User: How does a nanobody grip a mostly helical surface where arginine, lysine and acidic side chains sit among a few nonpolar ones? Covering the nonpolar groups risks cutting the charges off from water. The target is a LuxR-family transcriptional regulator from Eggerthellaceae, possibly just one domain of it.

Target sequence: MEESIGFVEQSDRLSAAFARTIGLTPREAEIFLLLARGRSMPRIAHELVLAEGTVKTHVRHIYQKADVSHRQELIDRYSTFLNEARQTH

Starting nanobody: QVQLQESGGGLVQAGGSLRLSCAASGNVSSIIRTGWYRQAPGKERELVASINSNGYTNYADSVKGRFTISRDNAKNTVYLQMNSLKPEDTAVYYCAAMLKSSRGGNLYLPREYDYWGQGTQVTVSS

Modelled complex:
Amino acid sequence: MEESIGFVEQSDRLSAAFARTIGLTPREAEIFLLLARGRSMPRIAHELVLAEGTVKTHVRHIYQKADVSHRQELIDRYSTFLNEARQTH
Amino acid sequence: QVQLQESGGGLVQAGGSLRLSCAASGNVSSIIRTGWYRQAPGKERELVASINSNGYTNYADSVKGRFTISRDNAKNTVYLQMNSLKPEDTAVYYCAAMLKSSRGGNLYLPREYDYWGQGTQVTVSS
């Protein structure tokens, strides 16, 4: 039980660190976290009380800042970041 | 192959300005991100600023508000405008290019950059 809670908090910290390395605004970082958790754009729009078009615009900017063109490339870059973080001494 | 040539370094009084240029040649269409790094004697090479192919910029906190990175695509040249210079800005400044094929997760790390210029000295006197 408590390991699951600790894992979520660690994941949130790492996602914030990744967002900083690619230069996300605070709103973009919120949206990135939900994307990384598997939320769809309509669900993100509902949770953040935003229009779906606004979410799409933010997601496009996230891709551009991360030097990627779609969701899977974004997730791959994030996975590499996490692996590199484990190897840092 | 990509070649990078820095220019514009020199000696300047504190409070002064310099503009560095980084001219790229070779397979320039393969570049996704260009960065300026600096290294003072006895210190690690550190990010100053970067710009990607979509025009998004990043700055080190120590230079934010004083330095501006920009790009002229027609000339394949990236600029670093350095205003309000301080003695602490004294370093060798390097231009670096990251290729579209890069798979690194931390875009700030020098190891993510595939090509480097030879560097240009900036010296800020008090």

Model: Polar groups that become buried generally need partners, and nonpolar ones need a close fit. The starting model places the binder's CDR1 and CDR2 loops against target Gln64, Lys65 and Asp67, and CDR3 against target residues 20–22 and 77–84. Numbering is sequential along each chain, not by an antibody scheme. All the structures and effects on binding here come from computation, not experiment.

User: What does Y108L do? In CDR3, Tyr108 hydrogen-bonds to the backbone of target Arg20 and rests against target Thr21.

Model: Predicted affinity is higher, and this design becomes the current lead. Leu108 gives up the hydrogen bond but keeps the Thr21 contact, while binder Asn58 gains a bond to the Thr21 backbone. The smaller side chain may let the binder settle better against this helix.

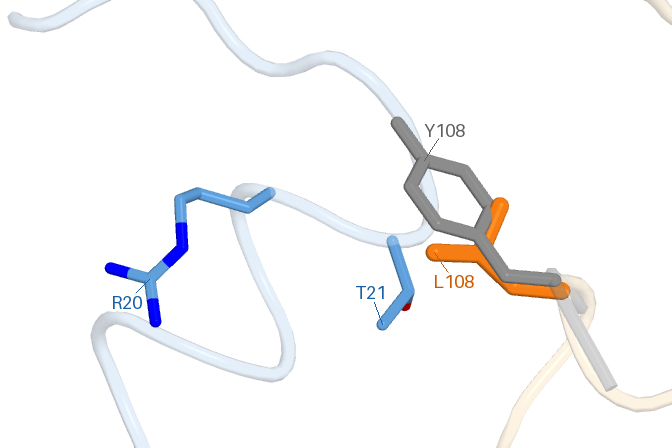
Y108L beside target Arg20 and Thr21, with the old side chain gray, the new one orange and target residues blue. In every panel, a dashed line is a polar contact in that particular model; the text follows the consensus of the predictions, so the two can differ.

User: How about I32Q in CDR1, where Ile32 lies against target Asp67?

Model: Predicted binding is essentially unchanged, so the current lead stays. Gln32 keeps the packing and adds a hydrogen bond to Asp67. An amide suits a carboxylate, but the bond may only repay the cost of displacing water.

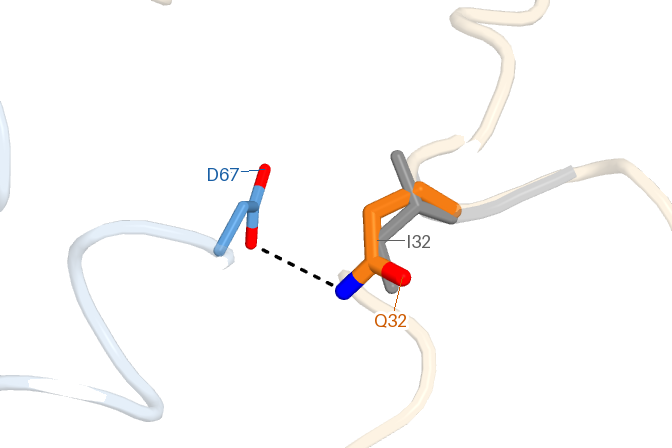
I32Q with target Asp67.

User: What about S102E with N106L, both in CDR3? The Ser102 backbone bonds to target Arg77, and Asn106 touches target Thr21 and Phe81.

Model: The pair brings a large predicted loss. Glu102 has no stable target contact. Leu106 moves onto target Ile22, Ala66 and Arg77, which binder Leu107 abandons for Phe81. The loop seems to have shifted register, though neither substitution can be blamed individually.

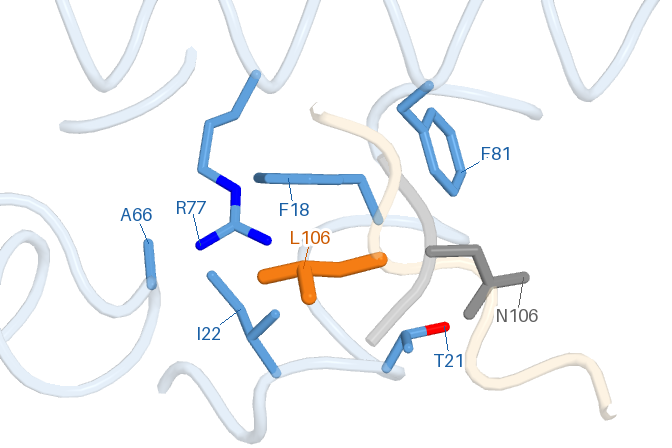
N106L among target Thr21, Ile22, Ala66, Arg77 and Phe81.

User: And I32K with G104Y? Ile32 touches target Asp67, and the backbone of Gly104 in CDR3 bonds to target Arg77.

Model: These are strongly disfavored by the calculation. No reliable binding arrangement emerges, so the new contacts are unknown. Lysine could in principle pair with Asp67, while tyrosine might crowd the loop, but their effects cannot be separated.

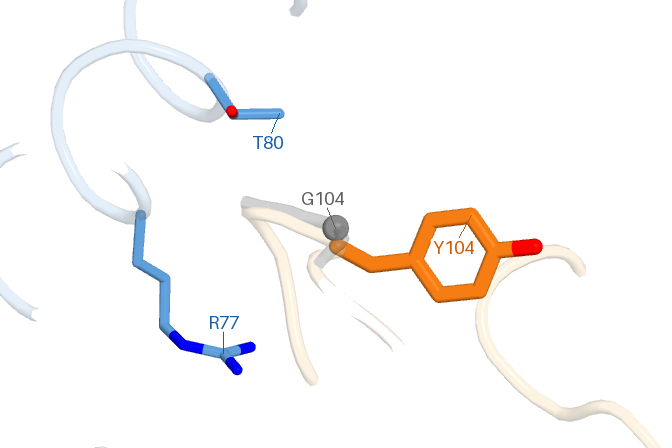
G104Y near target Arg77 and Thr80.

User: Leu107 in CDR3 nestles against target Ile22, Ala66 and Arg77. What happens with L107T?

Model: Predicted affinity hardly moves, and the substitution is not kept. Thr107 retains the Arg77 contact and hydrogen-bonds to target Asp67. Elsewhere in the binder, Met98 gains contact with Asp67 and Asn106 leaves target Phe81. New polar contact apparently offsets lost packing.

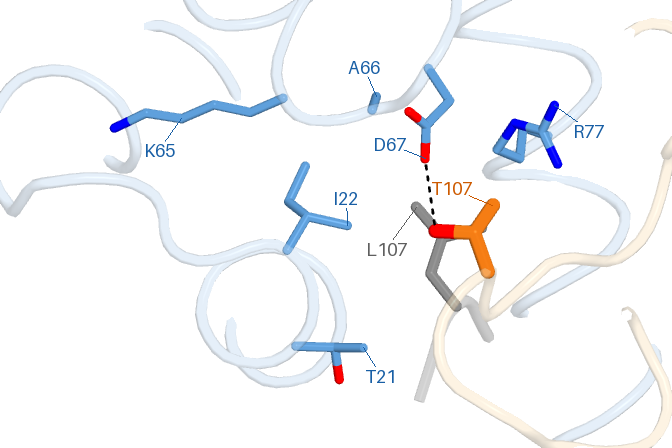
L107T with target Ile22, Ala66, Asp67 and Arg77.

User: In CDR2, Tyr56 hydrogen-bonds to target Gln64 and lies against both it and Lys65. How does Y56S fare?

Model: Predicted binding is much weaker, and the binder cannot be placed with confidence. Serine has a hydroxyl too, but probably lacks the reach to deliver it and the broad face to cover those long side chains.

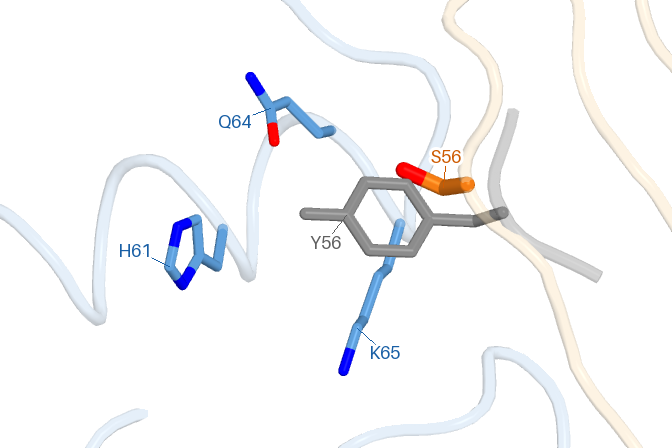
Y56S near target His61, Gln64 and Lys65.

User: What of G105Q? In the current lead, this CDR3 glycine only grazes target Phe18, Arg77, Thr80, Phe81 and Glu84.

Model: It is predicted to destabilize the complex severely, and no dependable structure results. Light contact need not mean spare room. Glycine may allow a close approach, or a backbone bend, that other residues make costly.

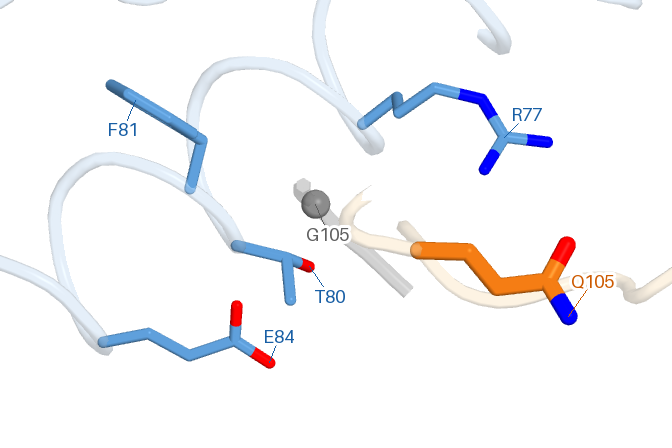
G105Q, laid onto the earlier design's pose, with target Arg77, Thr80, Phe81 and Glu84.

User: How does Y56R compare with the tyrosine that bonds to target Gln64 and covers Gln64 and Lys65?

Model: The predicted loss is large, again with no trustworthy placement. Arginine offers length and hydrogen-bond donors, but it is flexible and would bring positive charge near Lys65. Reach alone does not seem to replace the ring.

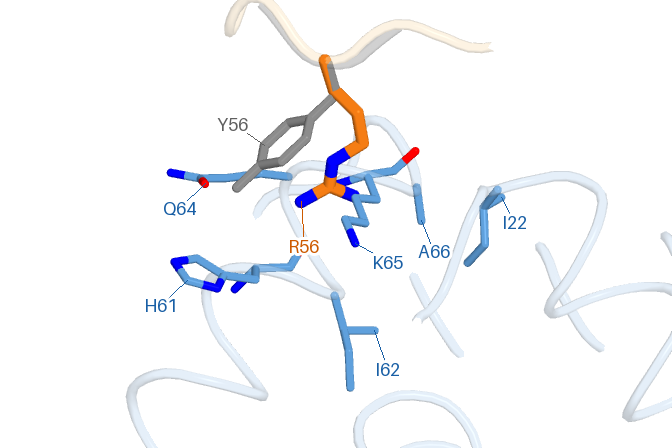
Y56R, laid onto the earlier design's pose, near target His61, Gln64 and Lys65.

User: Suppose I32Q is combined with S53I. Ile32 touches target Asp67, while Ser53 in CDR2 has no persistent target contact.

Model: Predicted binding is stronger, and both substitutions join Y108L in the current lead. Gln32 again packs against Asp67 and bonds to it, whereas Ile53 makes no lasting contact. Since I32Q alone was neutral, S53I seems to contribute, at least in this pairing. The contacts do not explain how.

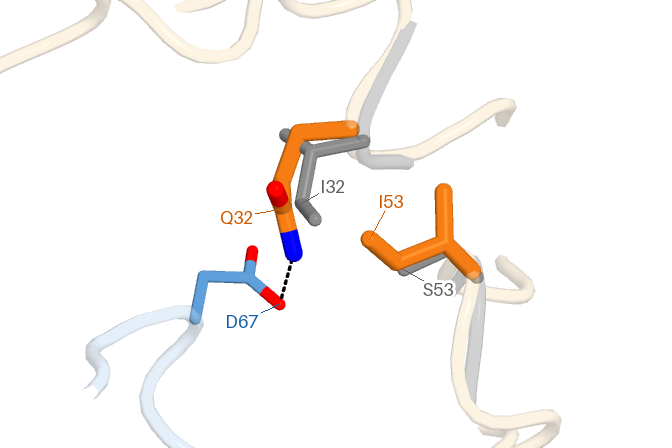
I32Q and S53I with target Asp67.

User: What about G105V with E112Y in CDR3? In this lead the Gly105 backbone bonds to target Glu84, and binder Glu112 sits near that same negative charge.

Model: Predicted affinity is far lower. Tyr112 replaces the like-charge pairing with a hydrogen bond to Glu84, but Val105 loses its backbone bond and rests on target Thr80. Binder Ser102 also loses its bond to Arg77, and Asn106 and Leu107 lose contact with target Phe81 and Ala66, respectively. Any benefit from tyrosine may be masked by the loop's displacement.

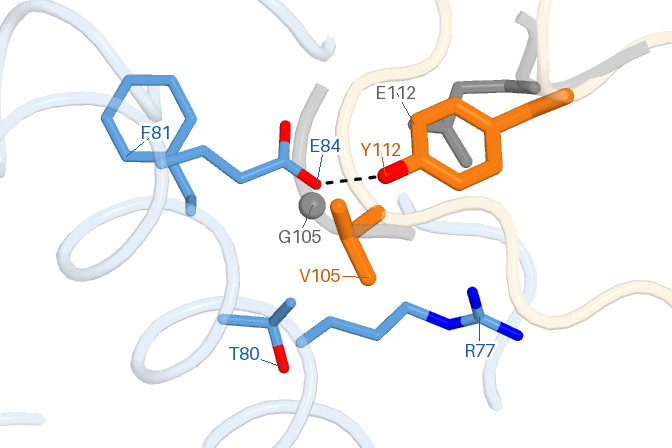
G105V and E112Y with target Arg77, Thr80, Phe81 and Glu84.

User: And Q32N with S102D? Gln32 bonds to and packs against target Asp67, and the Ser102 backbone bonds to target Arg77.

Model: The calculation heavily disfavors the pair. The shorter Asn32 scarcely reaches Asp67, Asp102 holds no consistent contact, and binder Gly105 loses its bond to target Glu84. As with Glu102, a nearby arginine does not guarantee a salt bridge, though both acids come with a second substitution.

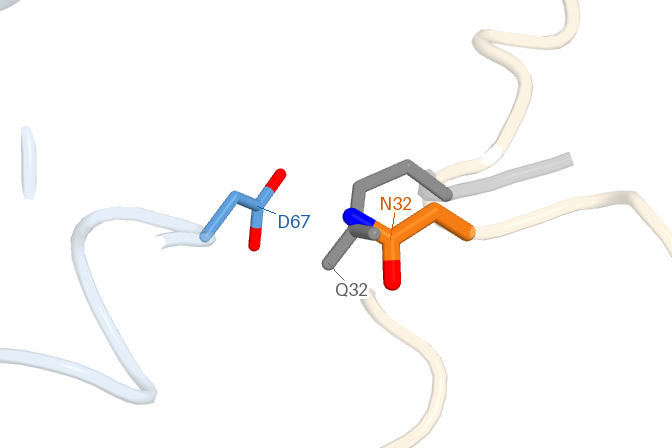
Q32N with target Asp67.

User: What does G105V do alone, replacing the glycine whose backbone bonds to target Glu84?

Model: It produces a large predicted loss. Val105 trades that bond for contact with target Thr80, and binder Ser102 and Leu107 both lose their hold on Arg77. The branched side chain probably pushes the loop out of position, which could suffice to explain the result with E112Y.

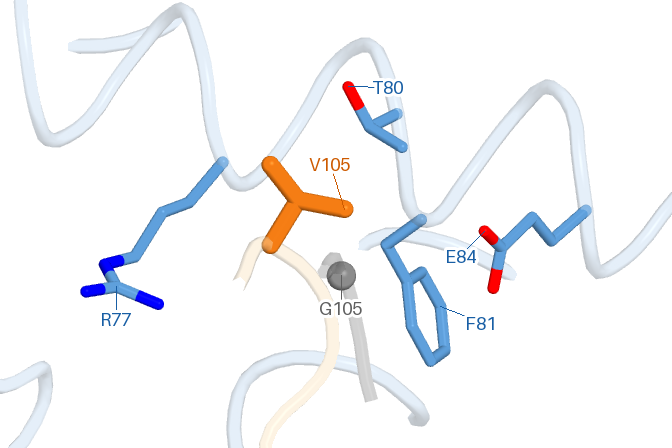
G105V with target Arg77, Thr80, Phe81 and Glu84.

User: How is Y56D received, where the tyrosine meets target Gln64 and Lys65?

Model: Predicted binding is far weaker, with no credible bound structure. Aspartate might complement Lys65, but it is short and offers little packing surface. With serine and arginine also disfavored, the likely requirement is tyrosine's ring and hydroxyl rather than either charge.

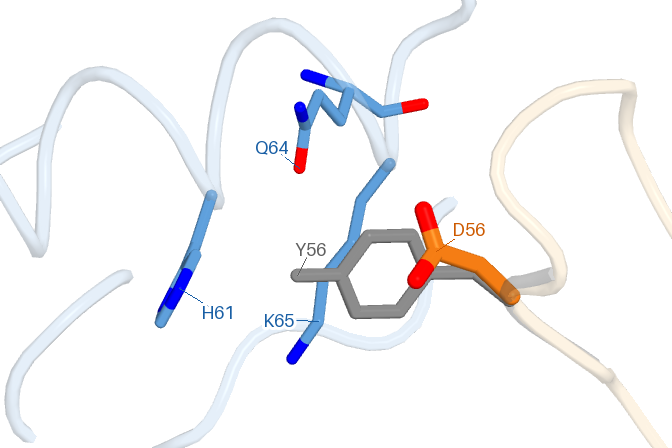
Y56D, laid onto the earlier design's pose, near target His61, Gln64 and Lys65.

User: What about N58Y with G105Y? Asn58 in CDR2 bonds to the backbone of target Thr21, and the Gly105 backbone to target Glu84.

Model: Together they are predicted to destabilize the complex greatly, leaving its geometry uncertain. Bulk at position 105 is a plausible cause, given glutamine and valine there, so this says little about Tyr58 itself.

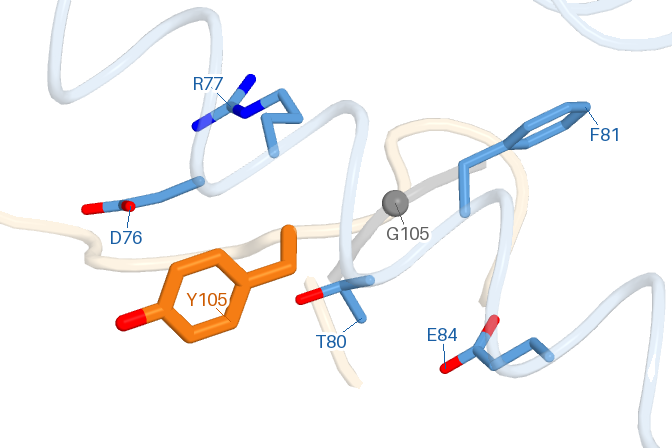
G105Y near target Arg77, Thr80, Phe81 and Glu84.

User: Ser102 bonds to target Arg77 through its backbone. What follows from S102A?

Model: There is no appreciable predicted change, and the current lead keeps serine. Ala102 makes the same backbone bond, so the hydroxyl appears dispensable. Both small, uncharged residues preserve a contact that is missing in the designs carrying acids here.

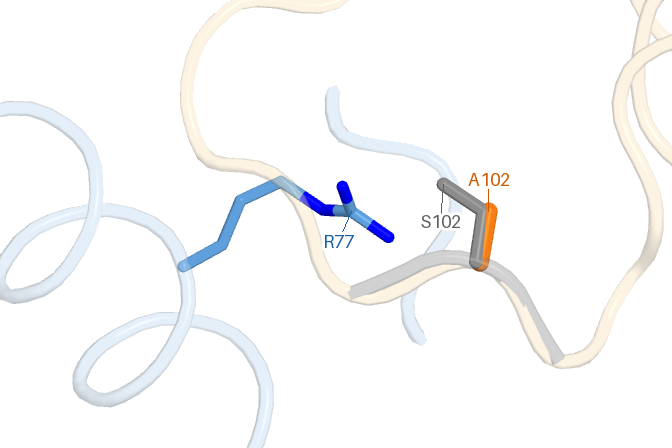
S102A with target Arg77.

User: How about G105V with L107Q? Gly105 bonds to target Glu84, and Leu107 now touches target Ile22, Ala66, Asp67 and Arg77.

Model: Predicted affinity drops steeply. Gln107 touches Ile22 and bonds to Asp67 and the backbone of target Lys65. Val105 lies against Arg77 and Thr80, while the backbone bonds from binder positions 102 and 105 disappear. The new hydrogen bonds do not rescue the valine design, and glutamine's own effect remains unknown.

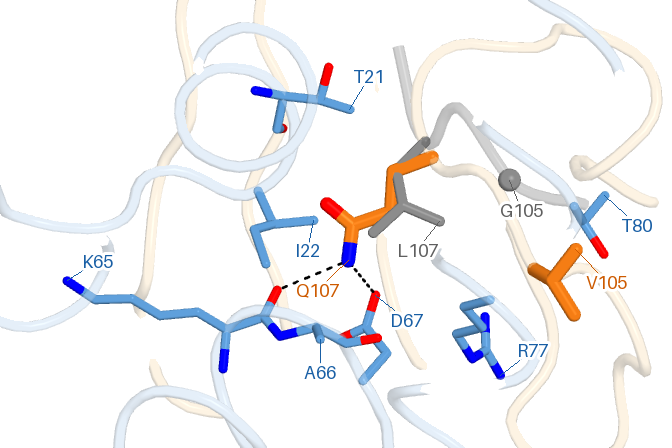
G105V and L107Q among target Ile22, Lys65, Asp67, Arg77 and Thr80.

User: And N106S with L108N? Asn106 rests on target Phe81, and Leu108 on target Thr21.

Model: Predicted binding is weaker. Ser106 only brushes Thr21, Phe81 and Glu84, and Asn108 makes little contact with Thr21. These small polar side chains seem to surrender packing without gaining hydrogen bonds, though each one's share is unclear.

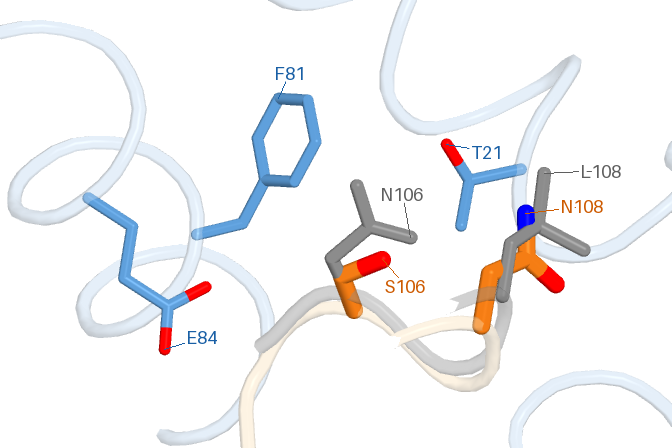
N106S and L108N with target Thr21, Phe81 and Glu84.

User: What about G105V with L108Y? Gly105 bonds to target Glu84, and Leu108 contacts target Thr21.

Model: This is strongly disfavored by the calculation, and no convincing complex forms. It combines valine, costly alone, with reversal of an earlier predicted gain. Both may contribute, but there are no reliable contacts to show how.

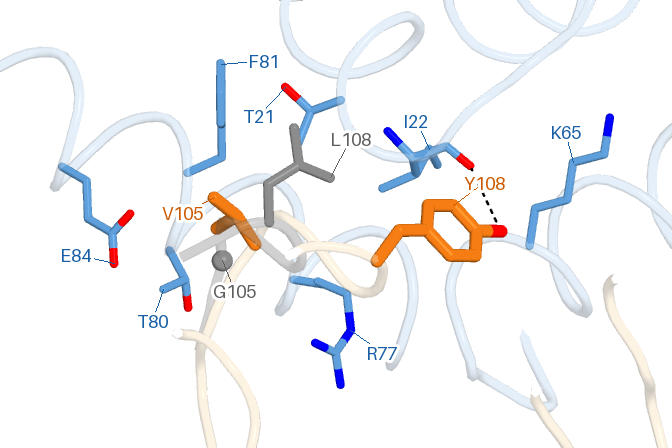
G105V and L108Y near target Thr21, Arg77, Thr80 and Glu84.

User: Which design comes out best overall?

Model: The one carrying I32Q, S53I and Y108L. Its predicted affinity is much higher than the starting nanobody's, and its modelled interface is moderately confident.

Final nanobody: QVQLQESGGGLVQAGGSLRLSCAASGNVSSIQRTGWYRQAPGKERELVASININGYTNYADSVKGRFTISRDNAKNTVYLQMNSLKPEDTAVYYCAAMLKSSRGGNLLLPREYDYWGQGTQVTVSS

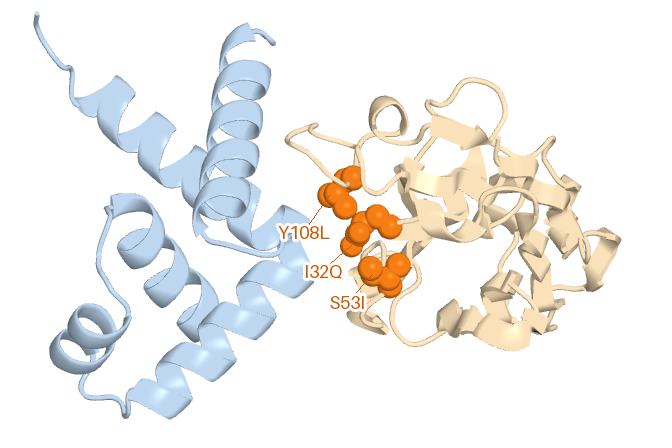
The whole final complex, with the target pale blue, the binder pale orange and side chains that differ from the start as orange spheres.

User: So what does this target want from a binder?

Model: Around target Gln64, Lys65 and Asp67, the predictions favor binder Tyr56 beside a polar network. Binder Arg33 forms a salt bridge with Asp67, and Asn52 and Gln32 hydrogen-bond to it. Gln32 is favored together with Ile53, whose role is unexplained. Arg33 and Asn52 are never varied, so their importance is inferred from contacts.

Along target Arg77 to Glu84, the predictions favor a compact CDR3 that bonds through its backbone: serine or alanine at 102, and glycine at 105 and probably 104. Binder Asn106 covers target Phe81, and position 107 accepts leucine or threonine. At target Thr21, leucine is favored over tyrosine at binder position 108, with Asn58 bonding to the target backbone. Framework Asp61 adds a modelled salt bridge to target Arg20.

The predictions argue most clearly against replacing Tyr56 or adding a side chain at 105, and more tentatively against acids at 102 or small polar residues at both 106 and 108. Like charges remain between binder Arg103 and target Arg77, and binder Glu112 and target Glu84, with no evidence yet that relieving them helps. Extra hydrogen bonds alone bring no dependable predicted gain, so the fit of the loops comes first.